# Designing a nanobody against a DipZ thioredoxin-like domain

The target is the DipZ thioredoxin-like C-terminal domain-containing protein from Alphaproteobacteria.

Target sequence: MHERPRAELQIRNRLRPNAYRPKGDWTVCKDNATLNQPGGAITCRFHARDLHLVLGPSADDKPPRFKVLVDGKAPGADHGAYIDENGDGTMSDQRLYQLVRQSGAVGGRLFEIQFLDVGAQAFAFTFG

Starting nanobody, numbered sequentially along the chain: EVQLVESGGGLVQAGGSLRLSCVASGITLSGRLTAWYRQPPGNERDWVATIFRDLTFYADSVKGRFTVSRDNAKNTLYLQMNSLEPEDTATYYCWDEEEGIWGQGTLVTVSS

Every structure and binding outcome here is a computer prediction, and none has been measured.

## The binder's CDR loops

Q: Is L33G/R53D/G100S predicted to improve on the starting design, our first reference?

A: No, it is a step backward. In the reference, the binder's Leu33 (CDR1) rests against target Lys23 and Gly24, and its Arg53 (CDR2) forms a salt bridge with target Glu112. Gly100 (CDR3) has no lasting contact. The variant cannot be placed reliably. Glycine removes the packing side chain and aspartate would face a like charge, so either could be responsible.

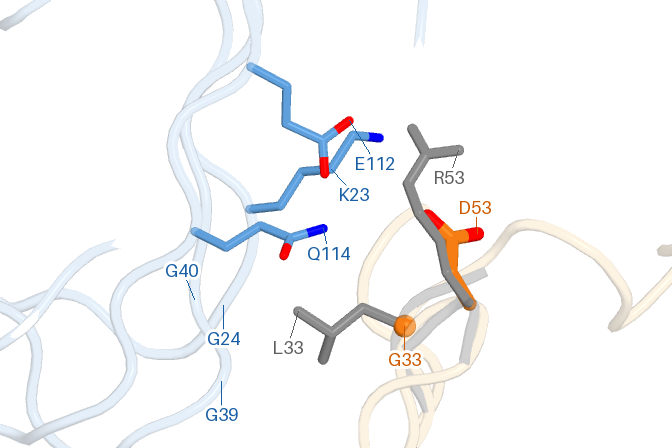
R53D and L33G are overlaid on the reference pose near target Lys23, Gly24 and Glu112, with old side chains gray, new ones orange and target residues blue. The close-ups each come from a single predicted structure, whose polar contacts are dashed; the text goes by what most predictions agree on, which may be fewer bonds.

Q: Does F52Q/E99K/G100V make a better or a worse binder?

A: A worse one, by prediction, with no dependable pose. The binder's Phe52 (CDR2) lies against target Lys23 and Ala41, while Glu99 and Gly100 in CDR3 make no steady contact. Losing the aromatic ring is a plausible cause, though it is not tested alone.

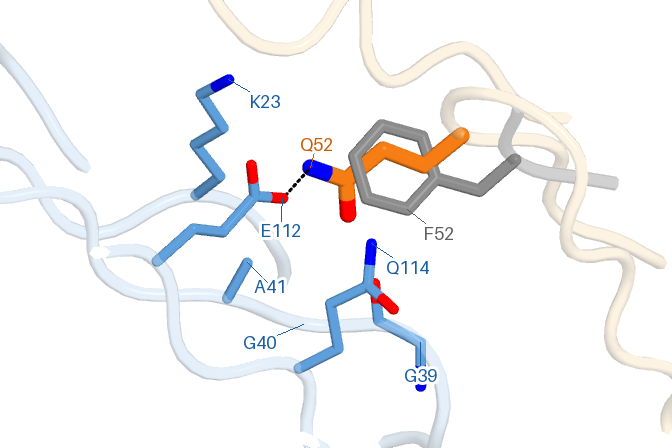
F52Q is shown beside target Lys23, Ala41 and Gln114.

Q: Will F57L let the binder engage the target more strongly?

A: No, less strongly in the model. Phe57, in the binder's CDR2, covers target Pro38, Gly39 and Leu116, and with leucine the pose becomes uncertain. Hydrophobicity alone seems insufficient: proline and glycine offer a surface that suits a broad, flat ring.

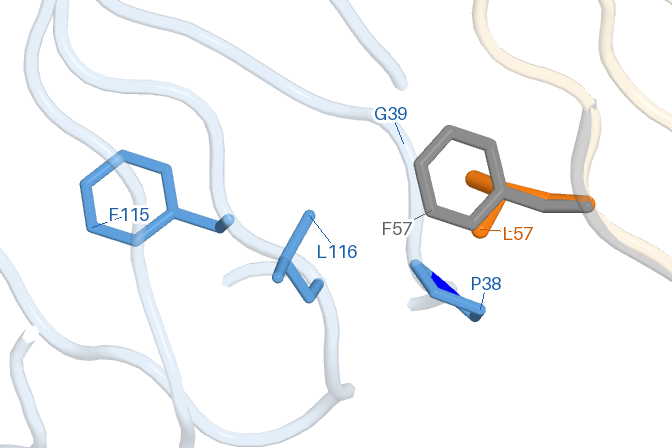
F57L is overlaid on the reference pose by target Pro38, Gly39 and Leu116.

Q: What affinity change is expected for F52L/F57K/E97N?

A: A decrease, and no clear binding arrangement emerges. Both CDR2 phenylalanines go, as does the binder's Glu97 (CDR3), which leans on target Lys23 and Gly24 and hydrogen-bonds to the Gly24 backbone. Their individual costs cannot be separated.

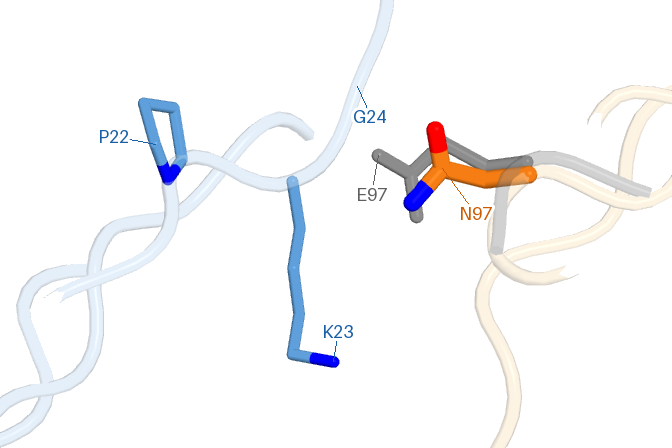
E97N is overlaid on the reference pose next to target Pro22, Lys23 and Gly24.

## The target's Lys23 and Gly24

Q: Is E97Q predicted to bind worse than the reference?

A: Yes, it is worse, with no trustworthy pose. Glutamine keeps the length of glutamate but drops the charge. Perhaps a long side chain is tolerated here only when attraction to target Lys23 compensates for its bulk.

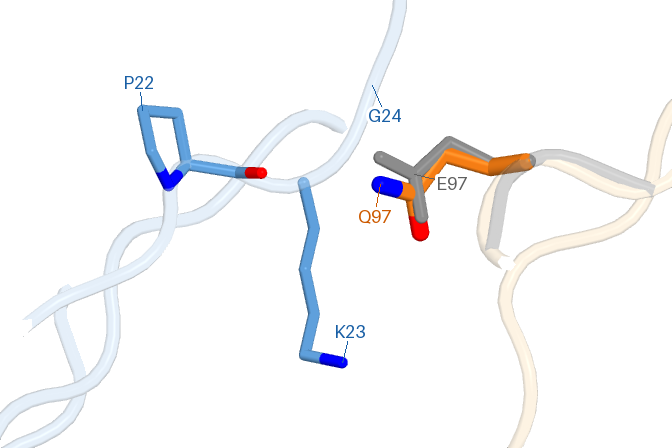
E97Q is overlaid on the reference pose by target Lys23 and Gly24.

Q: Is E97S an improvement in predicted binding?

A: Yes, a large one, and it becomes the reference. Serine keeps a hydrogen bond to the target's Gly24 backbone but gives up glutamate's packing, and the pose shifts. The binder's Phe52 now also reaches target Gln114, and its Trp95 meets Gly24, although its Arg53 comes near the like-charged Lys23. Charge at 97 is evidently dispensable, and a short side chain probably lets the binder seat better.

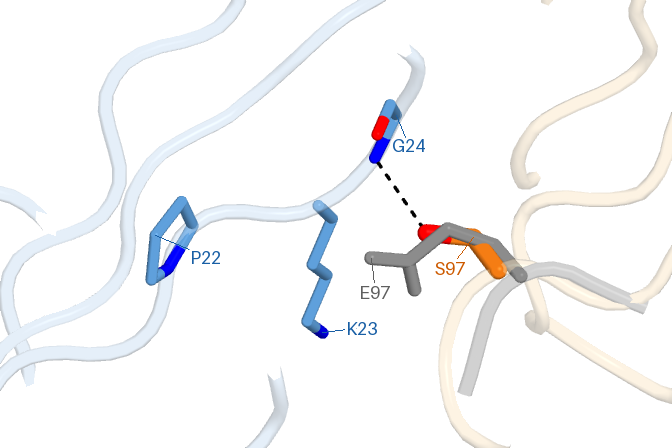
E97S is shown with target Pro22, Lys23 and Gly24.

## CDR2 and the target surface from Pro38 to Leu116

Q: Does F52W/L55E/S97I give a better or a worse binder?

A: A much worse one is predicted, without a settled pose. On the binder, tryptophan enlarges the ring lying against target Lys23, Ala41 and Gln114, and glutamate puts a charge where Leu55 only grazes Gln114 and Leu116. Isoleucine replaces serine's hydrogen-bonding hydroxyl with branched bulk. Crowding is plausible, but no single mutation can be blamed.

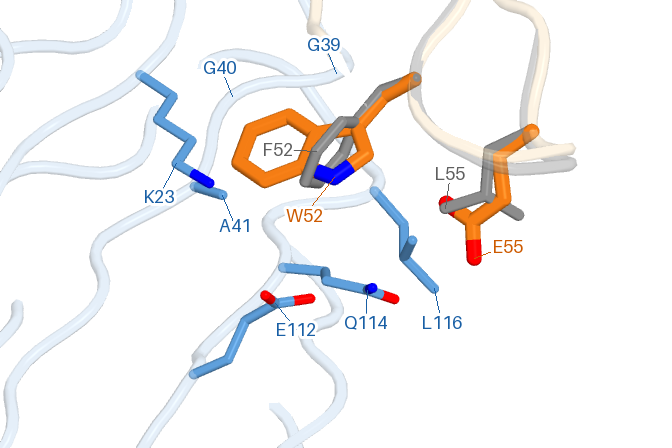
F52W and L55E are overlaid on the reference pose near target Lys23, Ala41, Gln114 and Leu116.

Q: Will L55G/F57M/E98D make the modelled binding stronger?

A: No, far weaker, and the binder's placement is unclear. Its Leu55 and Glu98 only brush the target, the latter at Ile11. The main contact at stake is Phe57 on target Pro38, Gly39 and Leu116. As with leucine, methionine may be a poor substitute for a ring, though the other mutations could contribute.

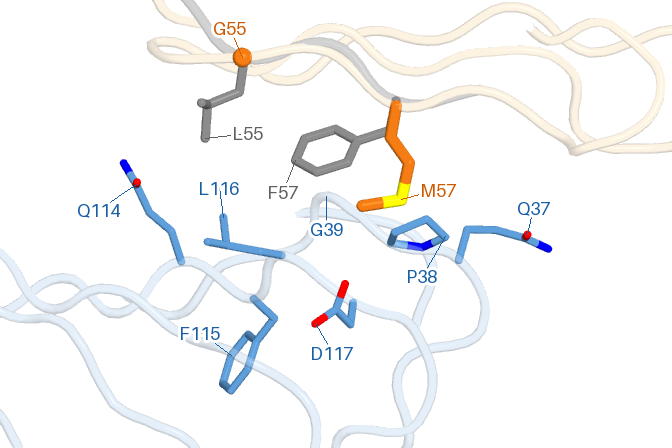
F57M and L55G are overlaid on the reference pose by target Pro38, Gly39, Gln114 and Leu116.

Q: What is the expected affinity change for F52Y?

A: None to speak of, so the reference stays. The binder's tyrosine keeps the contacts with target Lys23, Ala41 and Gln114, and now touches and hydrogen-bonds to Glu112. An extra bond need not be a net gain, possibly because both partners must give up water to form it.

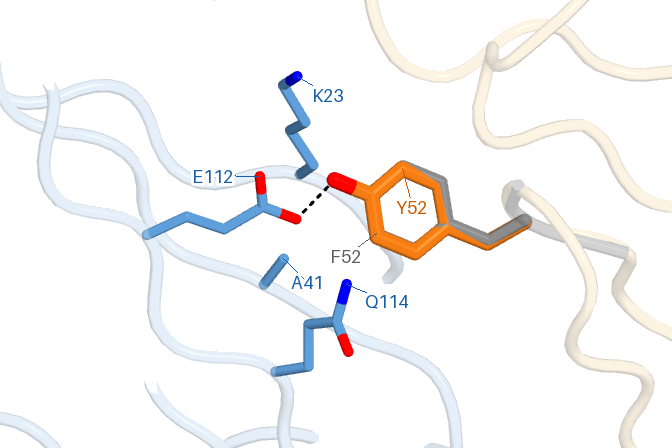
F52Y is shown among target Lys23, Ala41, Glu112 and Gln114.

Q: Is F57W/S97G worse than the reference in predicted binding?

A: No, it is better, and both mutations are carried forward. The binder's Trp57 still covers target Pro38, Gly39 and Leu116, and adds a hydrogen bond to the Leu116 backbone, something its indole NH allows. Gly97 bonds to target Gly24 backbone to backbone, needing no side chain.

Elsewhere, the binder's Glu98 now packs against target Lys23 and its Glu99 forms a salt bridge with Arg21. Its Phe52 loses touch with Lys23, and its Arg32 approaches the like-charged Arg21. Either mutation, or both, may drive the gain.

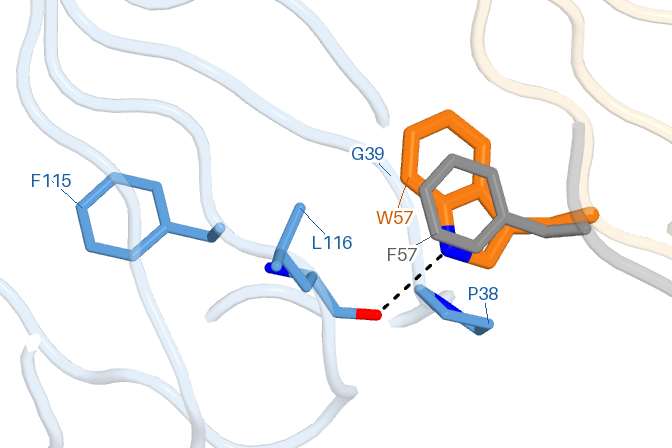
F57W is shown with target Pro38, Gly39 and Leu116.

## The target's Arg21 and Glu112

Q: Does F52Y/R53K/E99D improve on the reference?

A: Yes, an improvement is predicted, and this is the new reference. The binder's Tyr52 regains contact with target Lys23 and hydrogen-bonds to Glu112. Lys53 keeps the salt bridge to Glu112 without arginine's close approach to Lys23, and Asp99 keeps the bridge to Arg21. Relief of repulsion may help. F52Y alone was neutral in an earlier background, and the credit here cannot be divided.

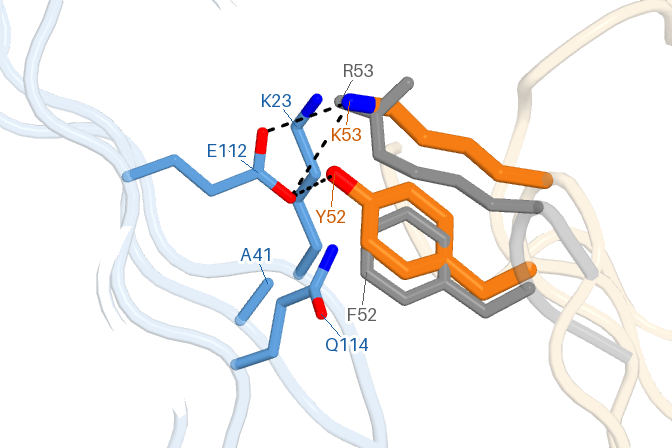
F52Y and R53K are shown near target Lys23, Ala41, Glu112 and Gln114.

Q: Does T34L/W57F/G97S turn this into a better or a worse binder?

A: A worse one, as modelled. The binder's position 34 makes no steady contact with either side chain. Phe57 keeps the packing but loses the bond to target Leu116, while Ser97 bonds to and presses against Gly24. The pose shifts, and target Arg21 loses its backbone hydrogen bond with the binder's Glu98 and its salt bridge with Asp99. The repulsion from the binder's Arg32 also goes, apparently without making up for this. The result supports Trp57 and Gly97 as a pair, though T34L could matter too.

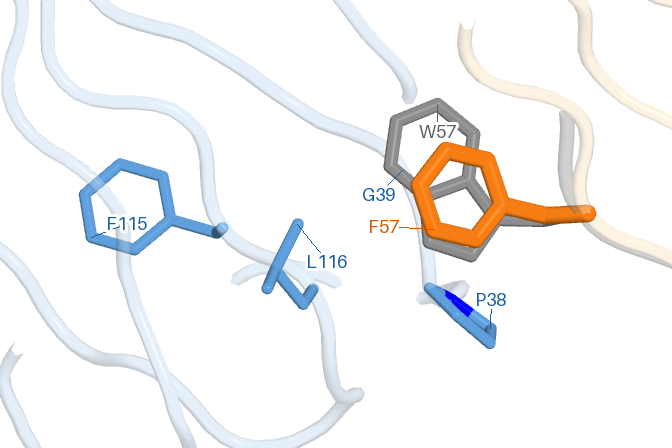
W57F is shown by target Pro38, Gly39 and Leu116, with the old binder overlaid on the new pose.

## Binder positions 33 and 97 around the target's Gly24

Q: Will L33F/G97K let the binder engage more strongly?

A: No, much less strongly, according to the prediction, which finds no convincing pose. The binder's Leu33 fits against target Lys23, Gly24 and Gly40, and its Gly97 bonds to the Gly24 backbone. Both mutations add bulk where the chains lie close, and lysine brings positive charge toward Lys23.

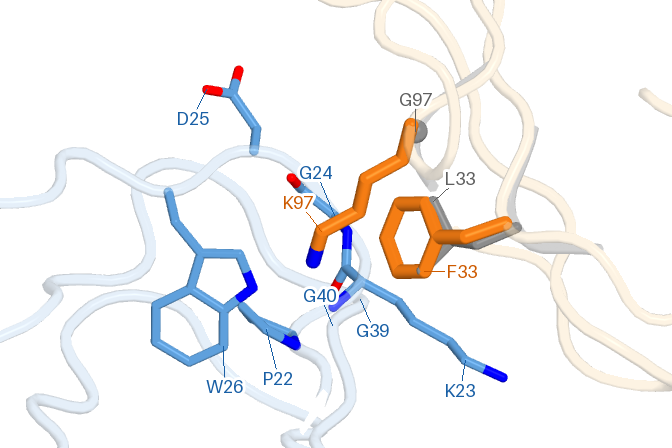
G97K and L33F are overlaid on the reference pose around target Lys23, Gly24 and Gly40.

Q: What affinity change is expected from G97R?

A: A large decrease, with the pose left in doubt. This mutation alone is enough for the loss. Arginine probably obstructs the backbone approach to target Gly24 and may also repel Lys23.

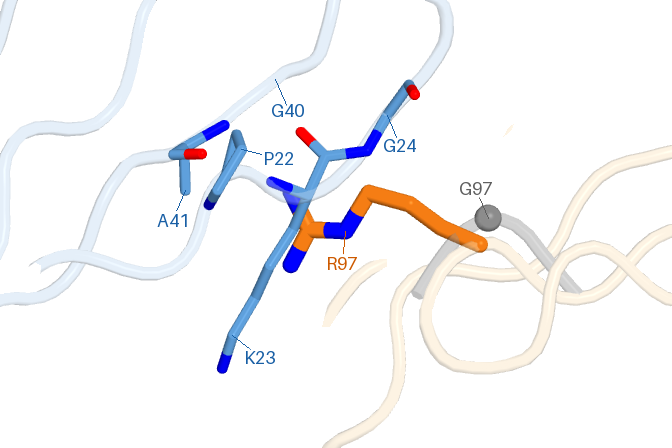
G97R is overlaid on the reference pose beside target Pro22, Lys23 and Gly24.

Q: Is L33D/T50Q predicted to be worse than the reference?

A: Yes, far worse, and no reliable complex is found. The binder's Thr50 (CDR2) only skims target Pro38 and Gly39, where a longer glutamine might not fit. Aspartate puts a charge in place of Leu33's nonpolar contact with Lys23, Gly24 and Gly40. Either could hurt.

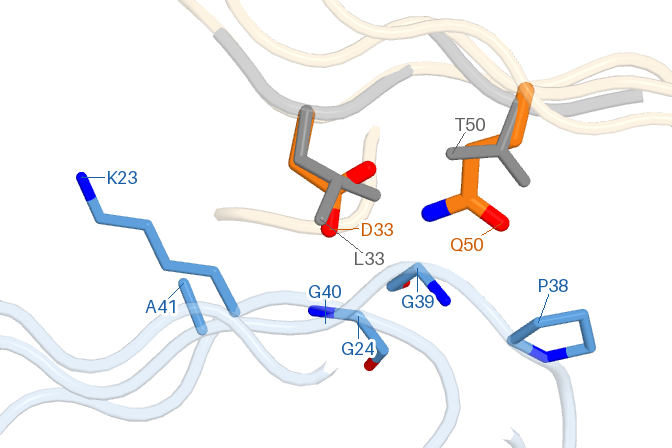
L33D and T50Q are overlaid on the reference pose near target Lys23, Gly24, Pro38 and Gly40.

Q: Is L33E an improvement?

A: No, it is a big step backward in predicted binding, and the pose is unresolved. Although target Lys23 is nearby, the binder's Leu33 also lies against Gly24 and Gly40, which have no side chains to pair with a carboxylate. Burying a charge there is probably costly.

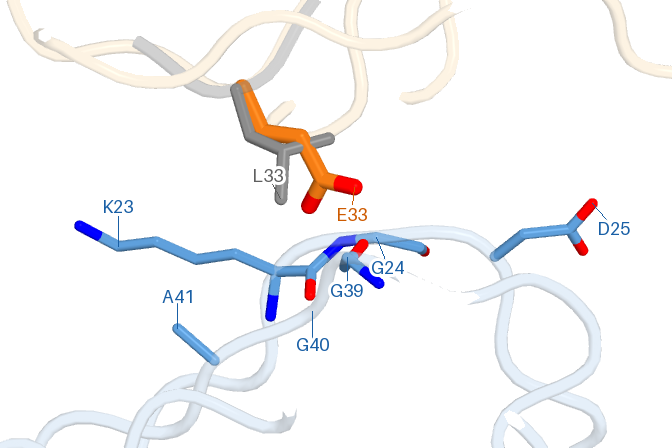
L33E is overlaid on the reference pose by target Lys23, Gly24 and Gly40.

## What this target wants

The best design carries F52Y/R53K/F57W/E97G/E99D. It is predicted to bind far better than the start, with a confidently modelled interface.

Final sequence: EVQLVESGGGLVQAGGSLRLSCVASGITLSGRLTAWYRQPPGNERDWVATIYKDLTWYADSVKGRFTVSRDNAKNTLYLQMNSLEPEDTATYYCWDGEDGIWGQGTLVTVSS

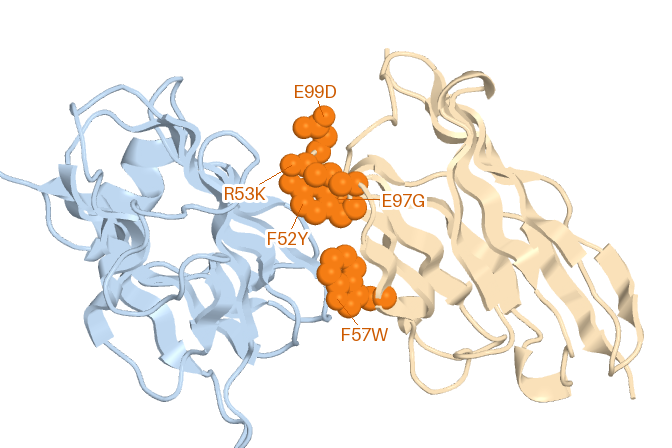
The final complex is shown with the target pale blue, the binder pale orange and side chains that differ from the start as orange spheres.

The predictions favor a very small residue at binder position 97, serine or glycine, hydrogen-bonded to the target's Gly24 backbone. They favor leucine at 33 beside it, and aromatic rings in CDR2: tryptophan at 57 over target Pro38, Gly39 and Leu116, and tyrosine or phenylalanine at 52 against Ala41 and Gln114.

Complementary charges complete the modelled interface, with the binder's Lys53 paired to target Glu112, Glu98 to Lys23 and Asp99 to Arg21. The binder's Tyr37 bonds to target Asp25, its Trp47 lies on Gln37 and Pro38, and its Trp95 on Gly24 and Asp25, though none of these three was varied.

The predictions argue against bulk or positive charge at binder position 97, an acid at 33, and loss of the ring at 57. With less certainty, since those mutations came with others, they also disfavor losing the ring at 52 or reversing the charge at 53.